# A minibinder against a Spo0A C-terminal domain protein

The starting design is a 69-residue minibinder that lays two helices across its target, a protein from Oscillospiraceae containing the C-terminal domain of sporulation initiation factor Spo0A.

Target sequence, possibly a single domain: MEIQIILRRLGVCTTYKGYKALVLAITLALEDENRLNSITREIYNEVAHQLDSTPSAIEKNLRTVVQRAWRMNPKDLEKMAGYKLEYMPSVSEFLDILFNYIQRSRLHRKK

Starting design: GFEDLTKEQRAELFEALITLLKTYTKEYEYLQAEIAKGKNVKETKAMQDGVYAKMDVAQRMVLELKRLQ

Folding the sequences together gives this model.
Amino acid sequence: MEIQIILRRLGVCTTYKGYKALVLAITLALEDENRLNSITREIYNEVAHQLDSTPSAIEKNLRTVVQRAWRMNPKDLEKMAGYKLEYMPSVSEFLDILFNYIQRSRLHRKK
Amino acid sequence: GFEDLTKEQRAELFEALITLLKTYTKEYEYLQAEIAKGKNVKETKAMQDGVYAKMDVAQRMVLELKRLQ
């Protein structure tokens, strides 16, 4: 729900191949922060398992989502990151940006 | 590790990595446009995968340097 709103703001629609994979990857990262910070490979493996795919295919689908977000809404992505983005982020950095943005939003509302 | 570098050395490495990432981003975007044209798609995707691998490594180094700041 919250993730879907963020992706819509970045120009990523539900029909993108990597949409389901991205939602799942962020959900897994929110369940265990160490998965995001330590091993992006572990997230790809688990998403591939749940979606009956391969880690390589998941990574490539996620690259497409990241590229679209970067091309369509780079200023919004930069605002979410909280730092200047002079380059297209990798999937790892993109997940970190979204994870931290969601966590900051939750802490702000709780206070 | 990066902890063994001086503050000045880490700053120099950081700026070099940002410059590389800008260059790799332009290459990635160029290759994506070539893929969209449909010419030599298999070879062009392989080249793009190579560029992305370098971007991923460089980005991880940037994130580590930020952590030490």

All structures and binding effects here are computed, not measured.

On the binder's first helix, I18 and L21 rest against target Y87, and K22 forms a salt bridge with target E86. T25 and Y28 meet target M88, while E29 and Q32 reach target W70 and Q67, respectively. On the second helix, D49 pairs with target K60 and R63, and Y52, M55 and Q59 line the target's M88–E93 stretch.

Each mutant is built on and compared with the reference, the best design so far. Edits always name binder residues.

## 1. K22Q

The binder is modified through K22Q, and its predicted affinity falls. Glutamine is polar but neutral, so it cannot keep lysine's salt bridge to target E86. That is the likely cause, although the mutant has no reliable pose to confirm it.

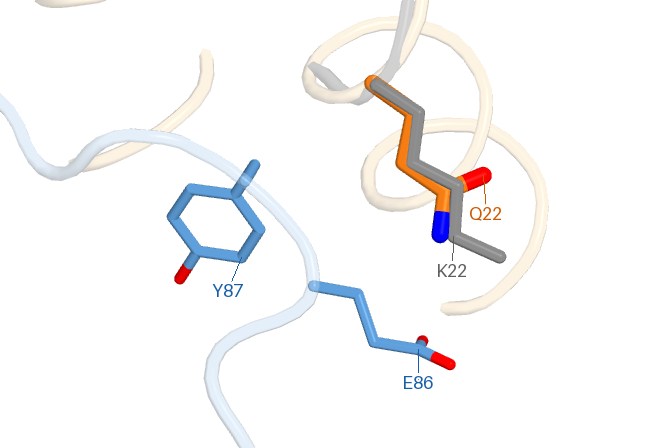
K22Q overlaid on the reference pose near target E86 and Y87, with the old side chain gray, the new one orange and target residues blue. Throughout, dashed lines are the polar contacts of just the one model drawn; the text goes by what most predictions agree on, which may be fewer bonds.

## 2. D4E and Q59G

Here D4E and Q59G are examined, and modelled binding is diminished. D4 lies in a loop with no lasting target contact, whereas Q59 hydrogen-bonds to target S90 and the backbone of target E93. Glycine removes that side chain and tends to loosen helices. Q59G is therefore the likelier cause, but the edits are not separated and the mutant's placement is uncertain.

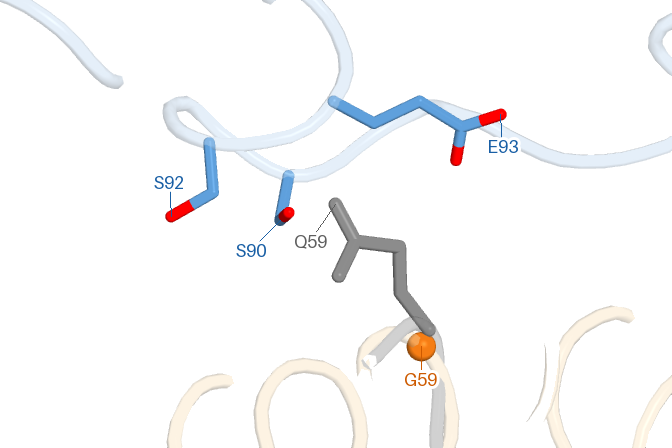
Q59G overlaid on the reference pose beside target S90, S92 and E93.

## 3. K66Y

Once K66Y is made, the predicted interaction is undermined. K66, on the second helix, only grazes target Y83 and E93, and the mutant finds no dependable pose. A flexible cation may suit this spot near a glutamate better than a neutral ring does.

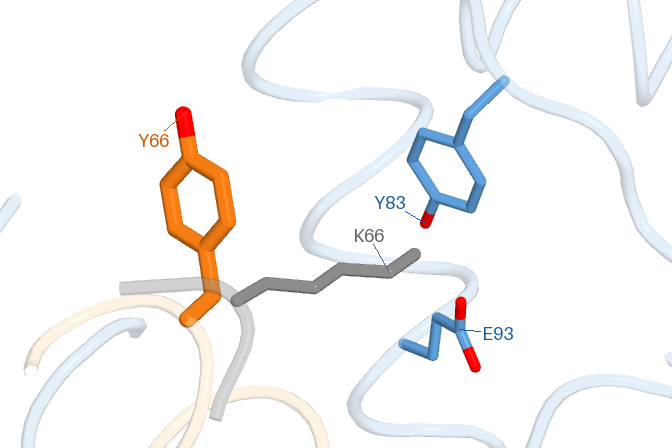
K66Y overlaid on the reference pose near target Y83 and E93.

## 4. Y52E and Q59K

Against the reference, Y52E and Q59K are predicted to give a poorer binder. Y52 lies against target R63 and S90 and hydrogen-bonds to the backbone of target V91. The edits replace both this ring and the amide of Q59 with charges, which are costly to bury. The mutant cannot be placed reliably, and either edit could be responsible.

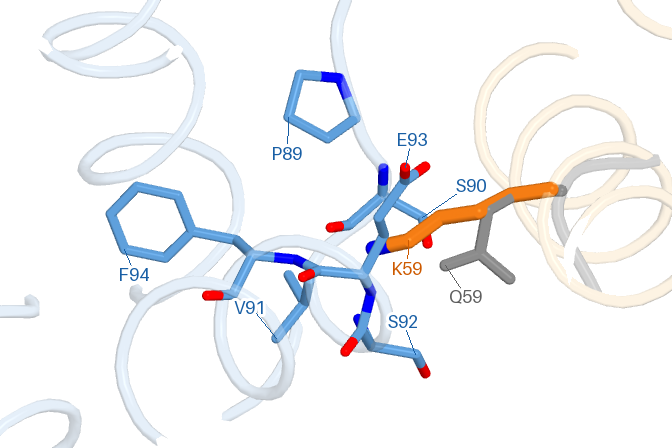
Q59K overlaid on the reference pose along target P89 through F94.

## 5. K45E

When K45E is modelled, the complex is greatly stabilized. Neither side chain at this second-helix position holds a steady target contact. Elsewhere, binder Q59 gains contact with target Y87, P89 and the M88 backbone, while binder E29 loses its hydrogen bond to target W70.

No direct contact explains the gain, but reversing the charge may relieve repulsion from target K60 and R63. This mutant becomes the reference.

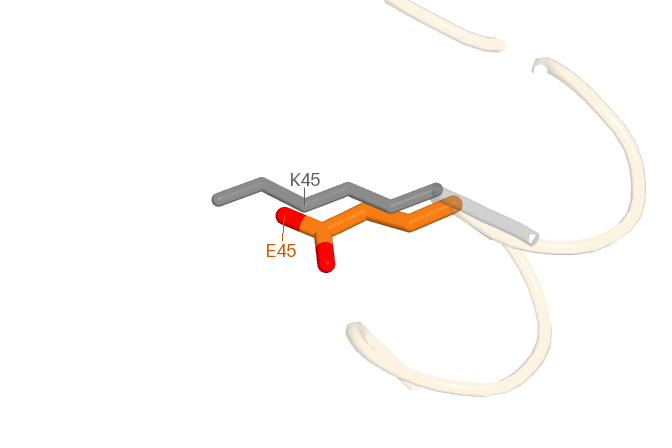
K45E, with no target residue near enough to draw.

## 6. L21K

The binder is altered through L21K, and its predicted affinity falls sharply. Leucine offers a nonpolar surface to the ring of target Y87. Lysine presumably brings an unwelcome charge into that contact, though no trustworthy pose emerges.

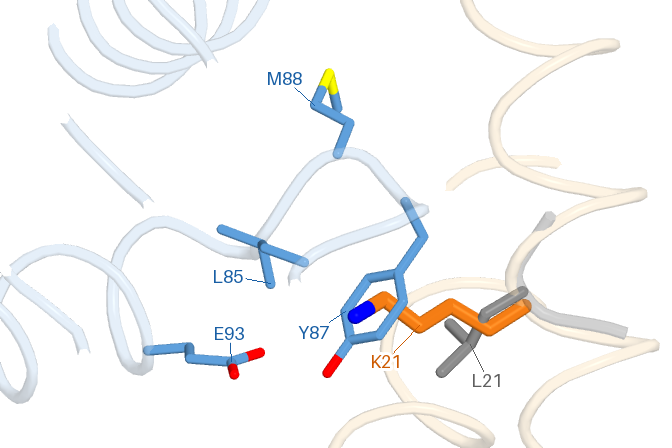
L21K overlaid on the reference pose among target L85, Y87, M88 and E93.

## 7. K22N and K66I

Here K22N and K66I are examined, and computed binding is greatly diminished, leaving the pose unresolved. Asparagine cannot maintain the salt bridge to target E86, and isoleucine removes a charge beside target Y83. Both positions have already fared worse without lysine, so both edits may contribute.

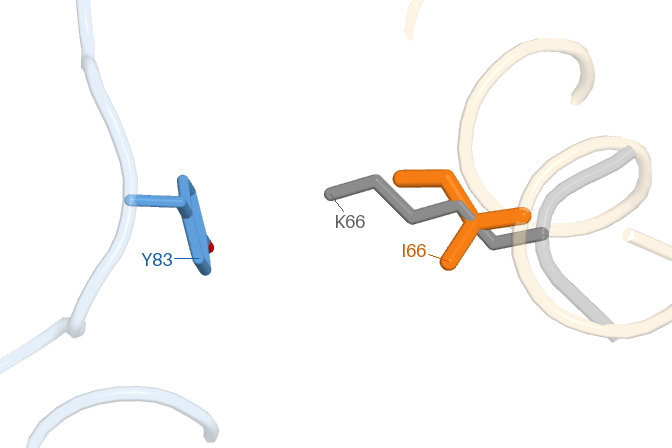
K66I overlaid on the reference pose beside target Y83.

## 8. T23P

Once T23P is made, the modelled interaction is severely undermined. T23 has no steady target partner, but it sits in the first helix between the interface residues K22 and T25. Proline lacks the backbone hydrogen that a helix needs and probably distorts this segment. No convincing pose is found.

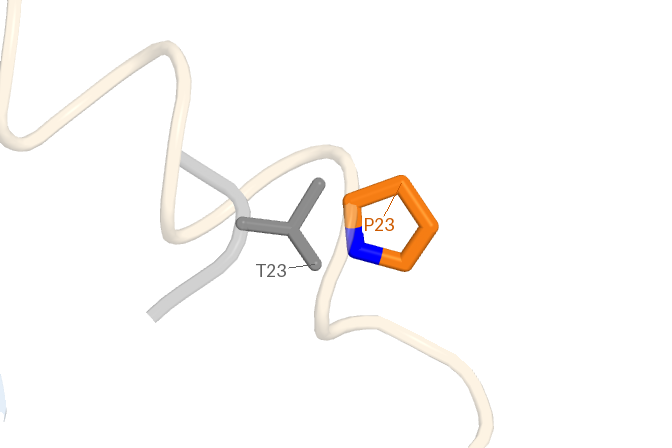
T23P overlaid on the reference pose, with no target residue near enough to draw.

## 9. Q32D and M61K

Against the reference, Q32D and M61K are predicted to give a far better binder. Position 32 only brushes target Q67 before and after, and position 61, on the second helix, has no steady target contact. Binder Q59 even loses the contacts it gained with K45E, so contacts do not explain the result.

Aspartate may complement nearby target R71, or lysine may suit an exposed site better than methionine. Neither edit can be credited alone, and both join K45E in the reference.

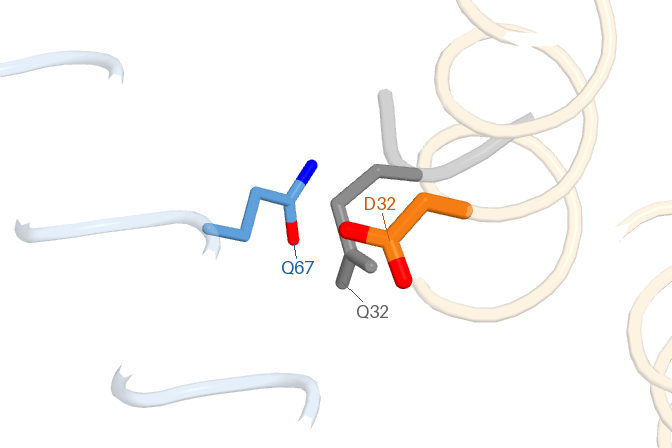
Q32D beside target Q67.

## 10. E29W

When E29W is modelled, the complex is strongly destabilized. In the reference, E29 forms a salt bridge with target R71. Tryptophan instead spreads over target Q67, W70, R71 and M88. Binder Y28 and K66 gain polar contacts, while binder D56 loses its hydrogen bond to target S90. The broader packing apparently cannot repay the lost charge pair and hydrogen bond.

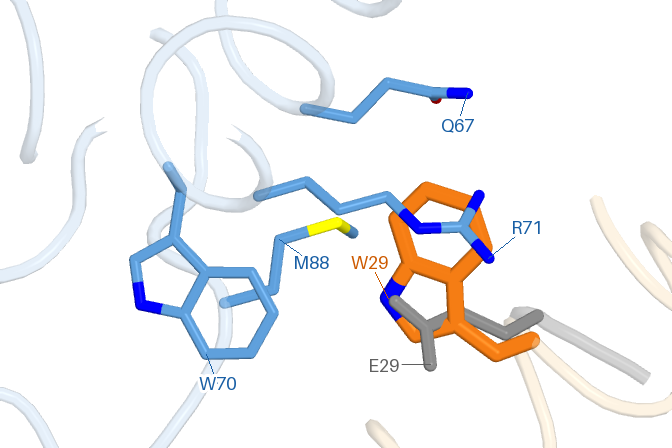
E29W among target Q67, W70, R71 and M88.

## 11. L21M

The binder is modified through L21M, and its expected affinity falls. Methionine still rests on target Y87, but binder D56 and K66 lose their respective contacts with target S90 and Y83. Taken with L21K, this suggests that the site prefers leucine's branched shape as well as its nonpolar character.

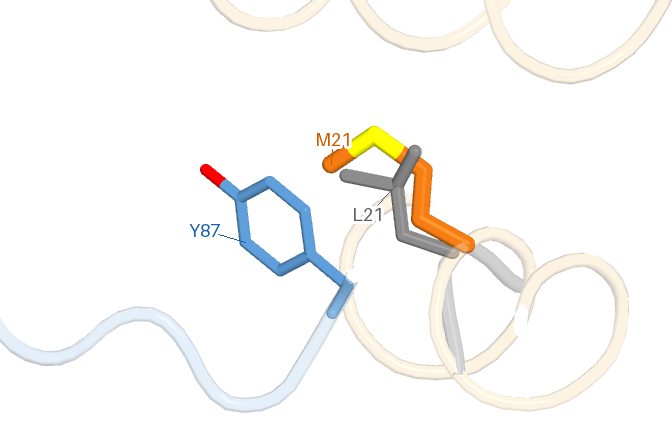
L21M against target Y87.

## 12. Y52F and L63K

Here Y52F and L63K are examined, and predicted binding is much diminished. Phenylalanine stays against target R63 and M88 but lacks the hydroxyl to bond with the backbone of target V91. Farther along the second helix, L63 leans on target E93, whereas lysine merely skims target S92. Polar contacts also rearrange elsewhere, and the loss cannot be assigned to one edit.

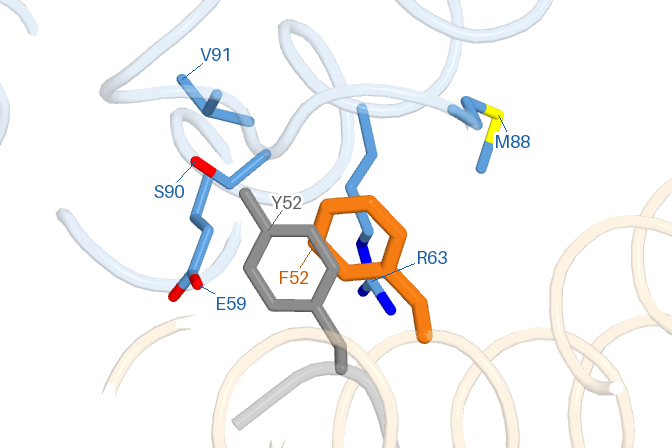
Y52F among target E59, R63, M88, S90 and V91.

## 13. Y52F

Once Y52F is made alone, the computed interaction is severely undermined, and the binder has no reliable pose. Removing the hydroxyl is thus enough for a large loss without L63K. Its hydrogen bond to the backbone of target V91 probably anchors the ring.

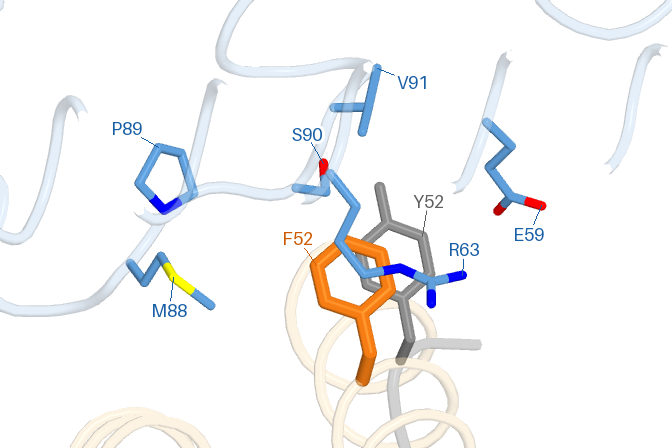
Y52F near target R63 and M88 through V91.

## 14. Y28F

Against the reference, Y28F is predicted to leave a far poorer binder. The ring keeps its contact with target M88 and now meets target Q67, but the hydrogen bond to target R63 disappears. Among other shifts, binder E29 trades its salt bridge with target R71 for a hydrogen bond to target W70. The hydroxyl may help organize this polar network.

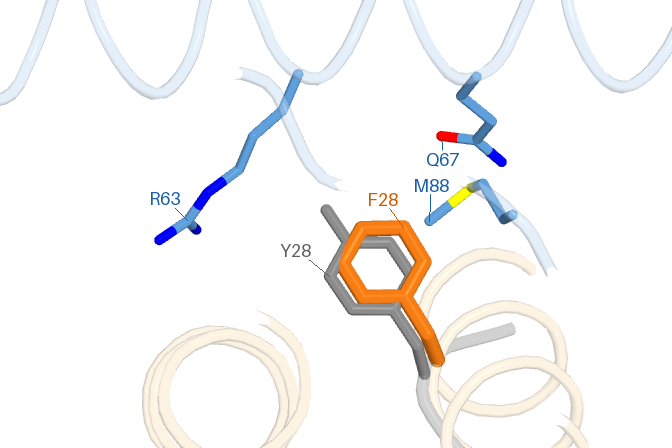
Y28F beside target R63, Q67 and M88.

## 15. E45I

When E45I is modelled, the complex is destabilized. Both side chains make only glancing contact with target K60. Glutamate has now outranked both a positive and a neutral residue here, which points to electrostatic attraction acting without a close salt bridge.

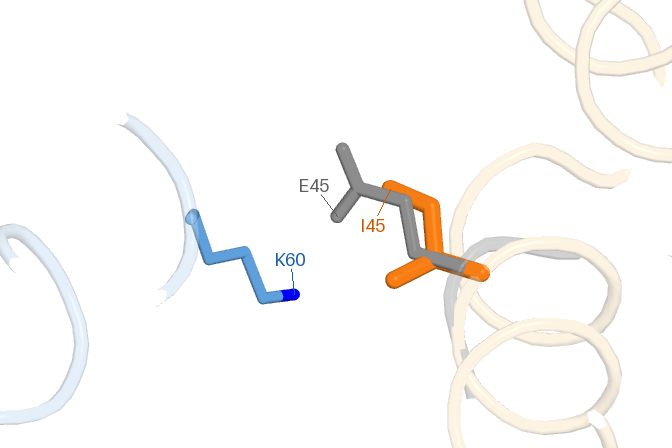
E45I near target K60.

## 16. K66R

The binder is altered through K66R, and its predicted affinity rises. Arginine retains the charge and the packing against target Y83, and it adds a hydrogen bond to target Y87. Binder D32 also gains one to target Q67. The longer reach of the guanidinium group plausibly helps, and K66R joins the reference.

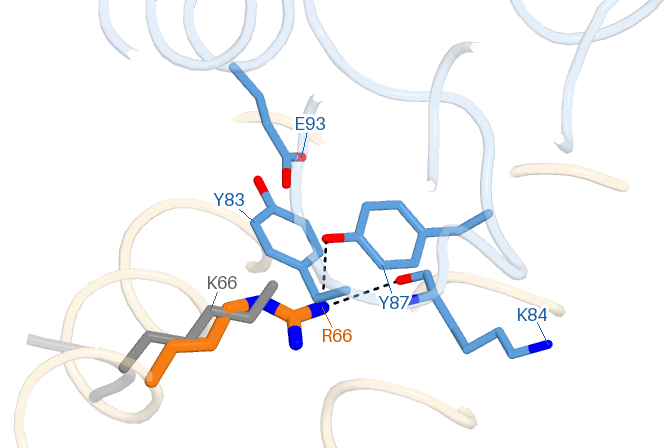
K66R among target Y83, K84, Y87 and E93.

## 17. R60S and R66F

Here R60S and R66F are examined, and modelled binding is diminished. On the second helix, R60 gives up only a faint contact with target S92, whereas R66 gives up both target Y83 and Y87. R66F seems the likelier cause, echoing K66Y, although it is not tested alone.

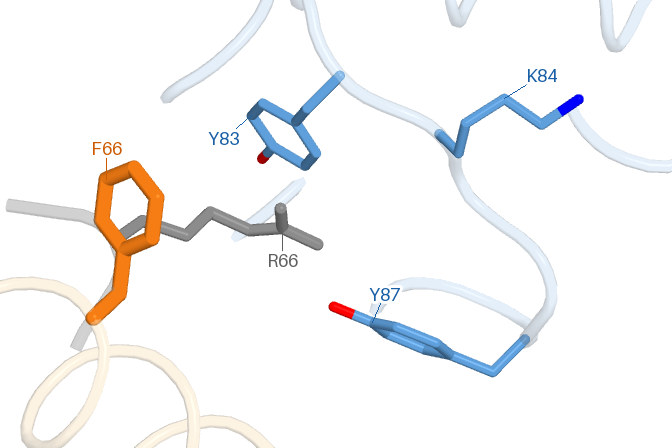
R66F near target Y83, K84 and Y87.

## 18. Y52M

Once Y52M is made, the predicted interaction is greatly weakened. Methionine still touches target R63 and S90 but loses target M88 and the hydrogen bond to target V91. As with phenylalanine, nonpolar bulk appears to be no substitute for a ring carrying a hydroxyl.

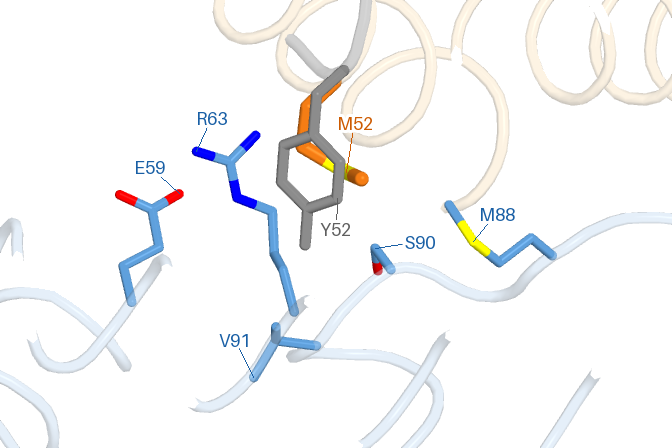
Y52M among target E59, R63, M88, S90 and V91.

## The final design

The best design carries Q32D, K45E, M61K and K66R, and it is predicted to bind far better than the start, with a confidently modelled interface.

Final sequence: GFEDLTKEQRAELFEALITLLKTYTKEYEYLDAEIAKGKNVKETEAMQDGVYAKMDVAQRKVLELRRLQ

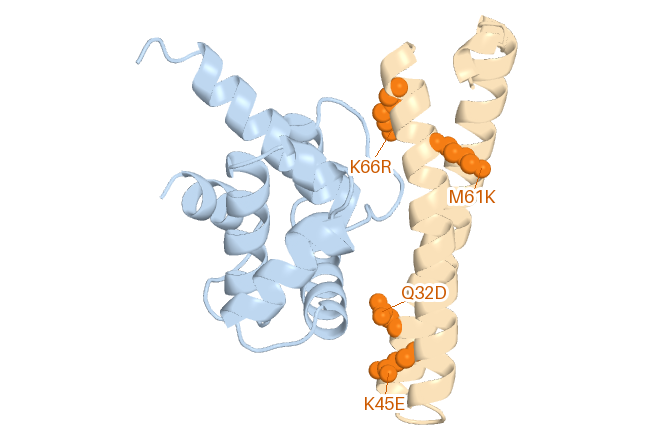
The final complex, with the target pale blue, the binder pale orange and the side chains that differ from the start as orange spheres.

## What this target wants

The predictions favor tyrosine at binder positions 28 and 52, with both rings against target M88. The Y52 hydroxyl bonds to the backbone of target V91. The Y28 hydroxyl also matters, although its bond to target R63 does not persist in the final model. Leucine is preferred at binder position 21, against target Y87. Binder Q59, bonded to target S90, seems worth keeping, though it is only ever changed alongside another residue.

Around this core, the predictions favor complementary charge. Acidic binder residues E29, E45 and D49 lie toward the target's basic K60, R63 and R71. Binder K22 pairs with target E86, and arginine at binder position 66 reaches target Y83 and Y87.

They disfavor removing either tyrosine hydroxyl, neutralizing binder positions 22, 29, 45 or 66, putting lysine at position 21, and placing proline within the first helix. Added bulk, as in E29W, is not expected to make up for a lost polar partnership.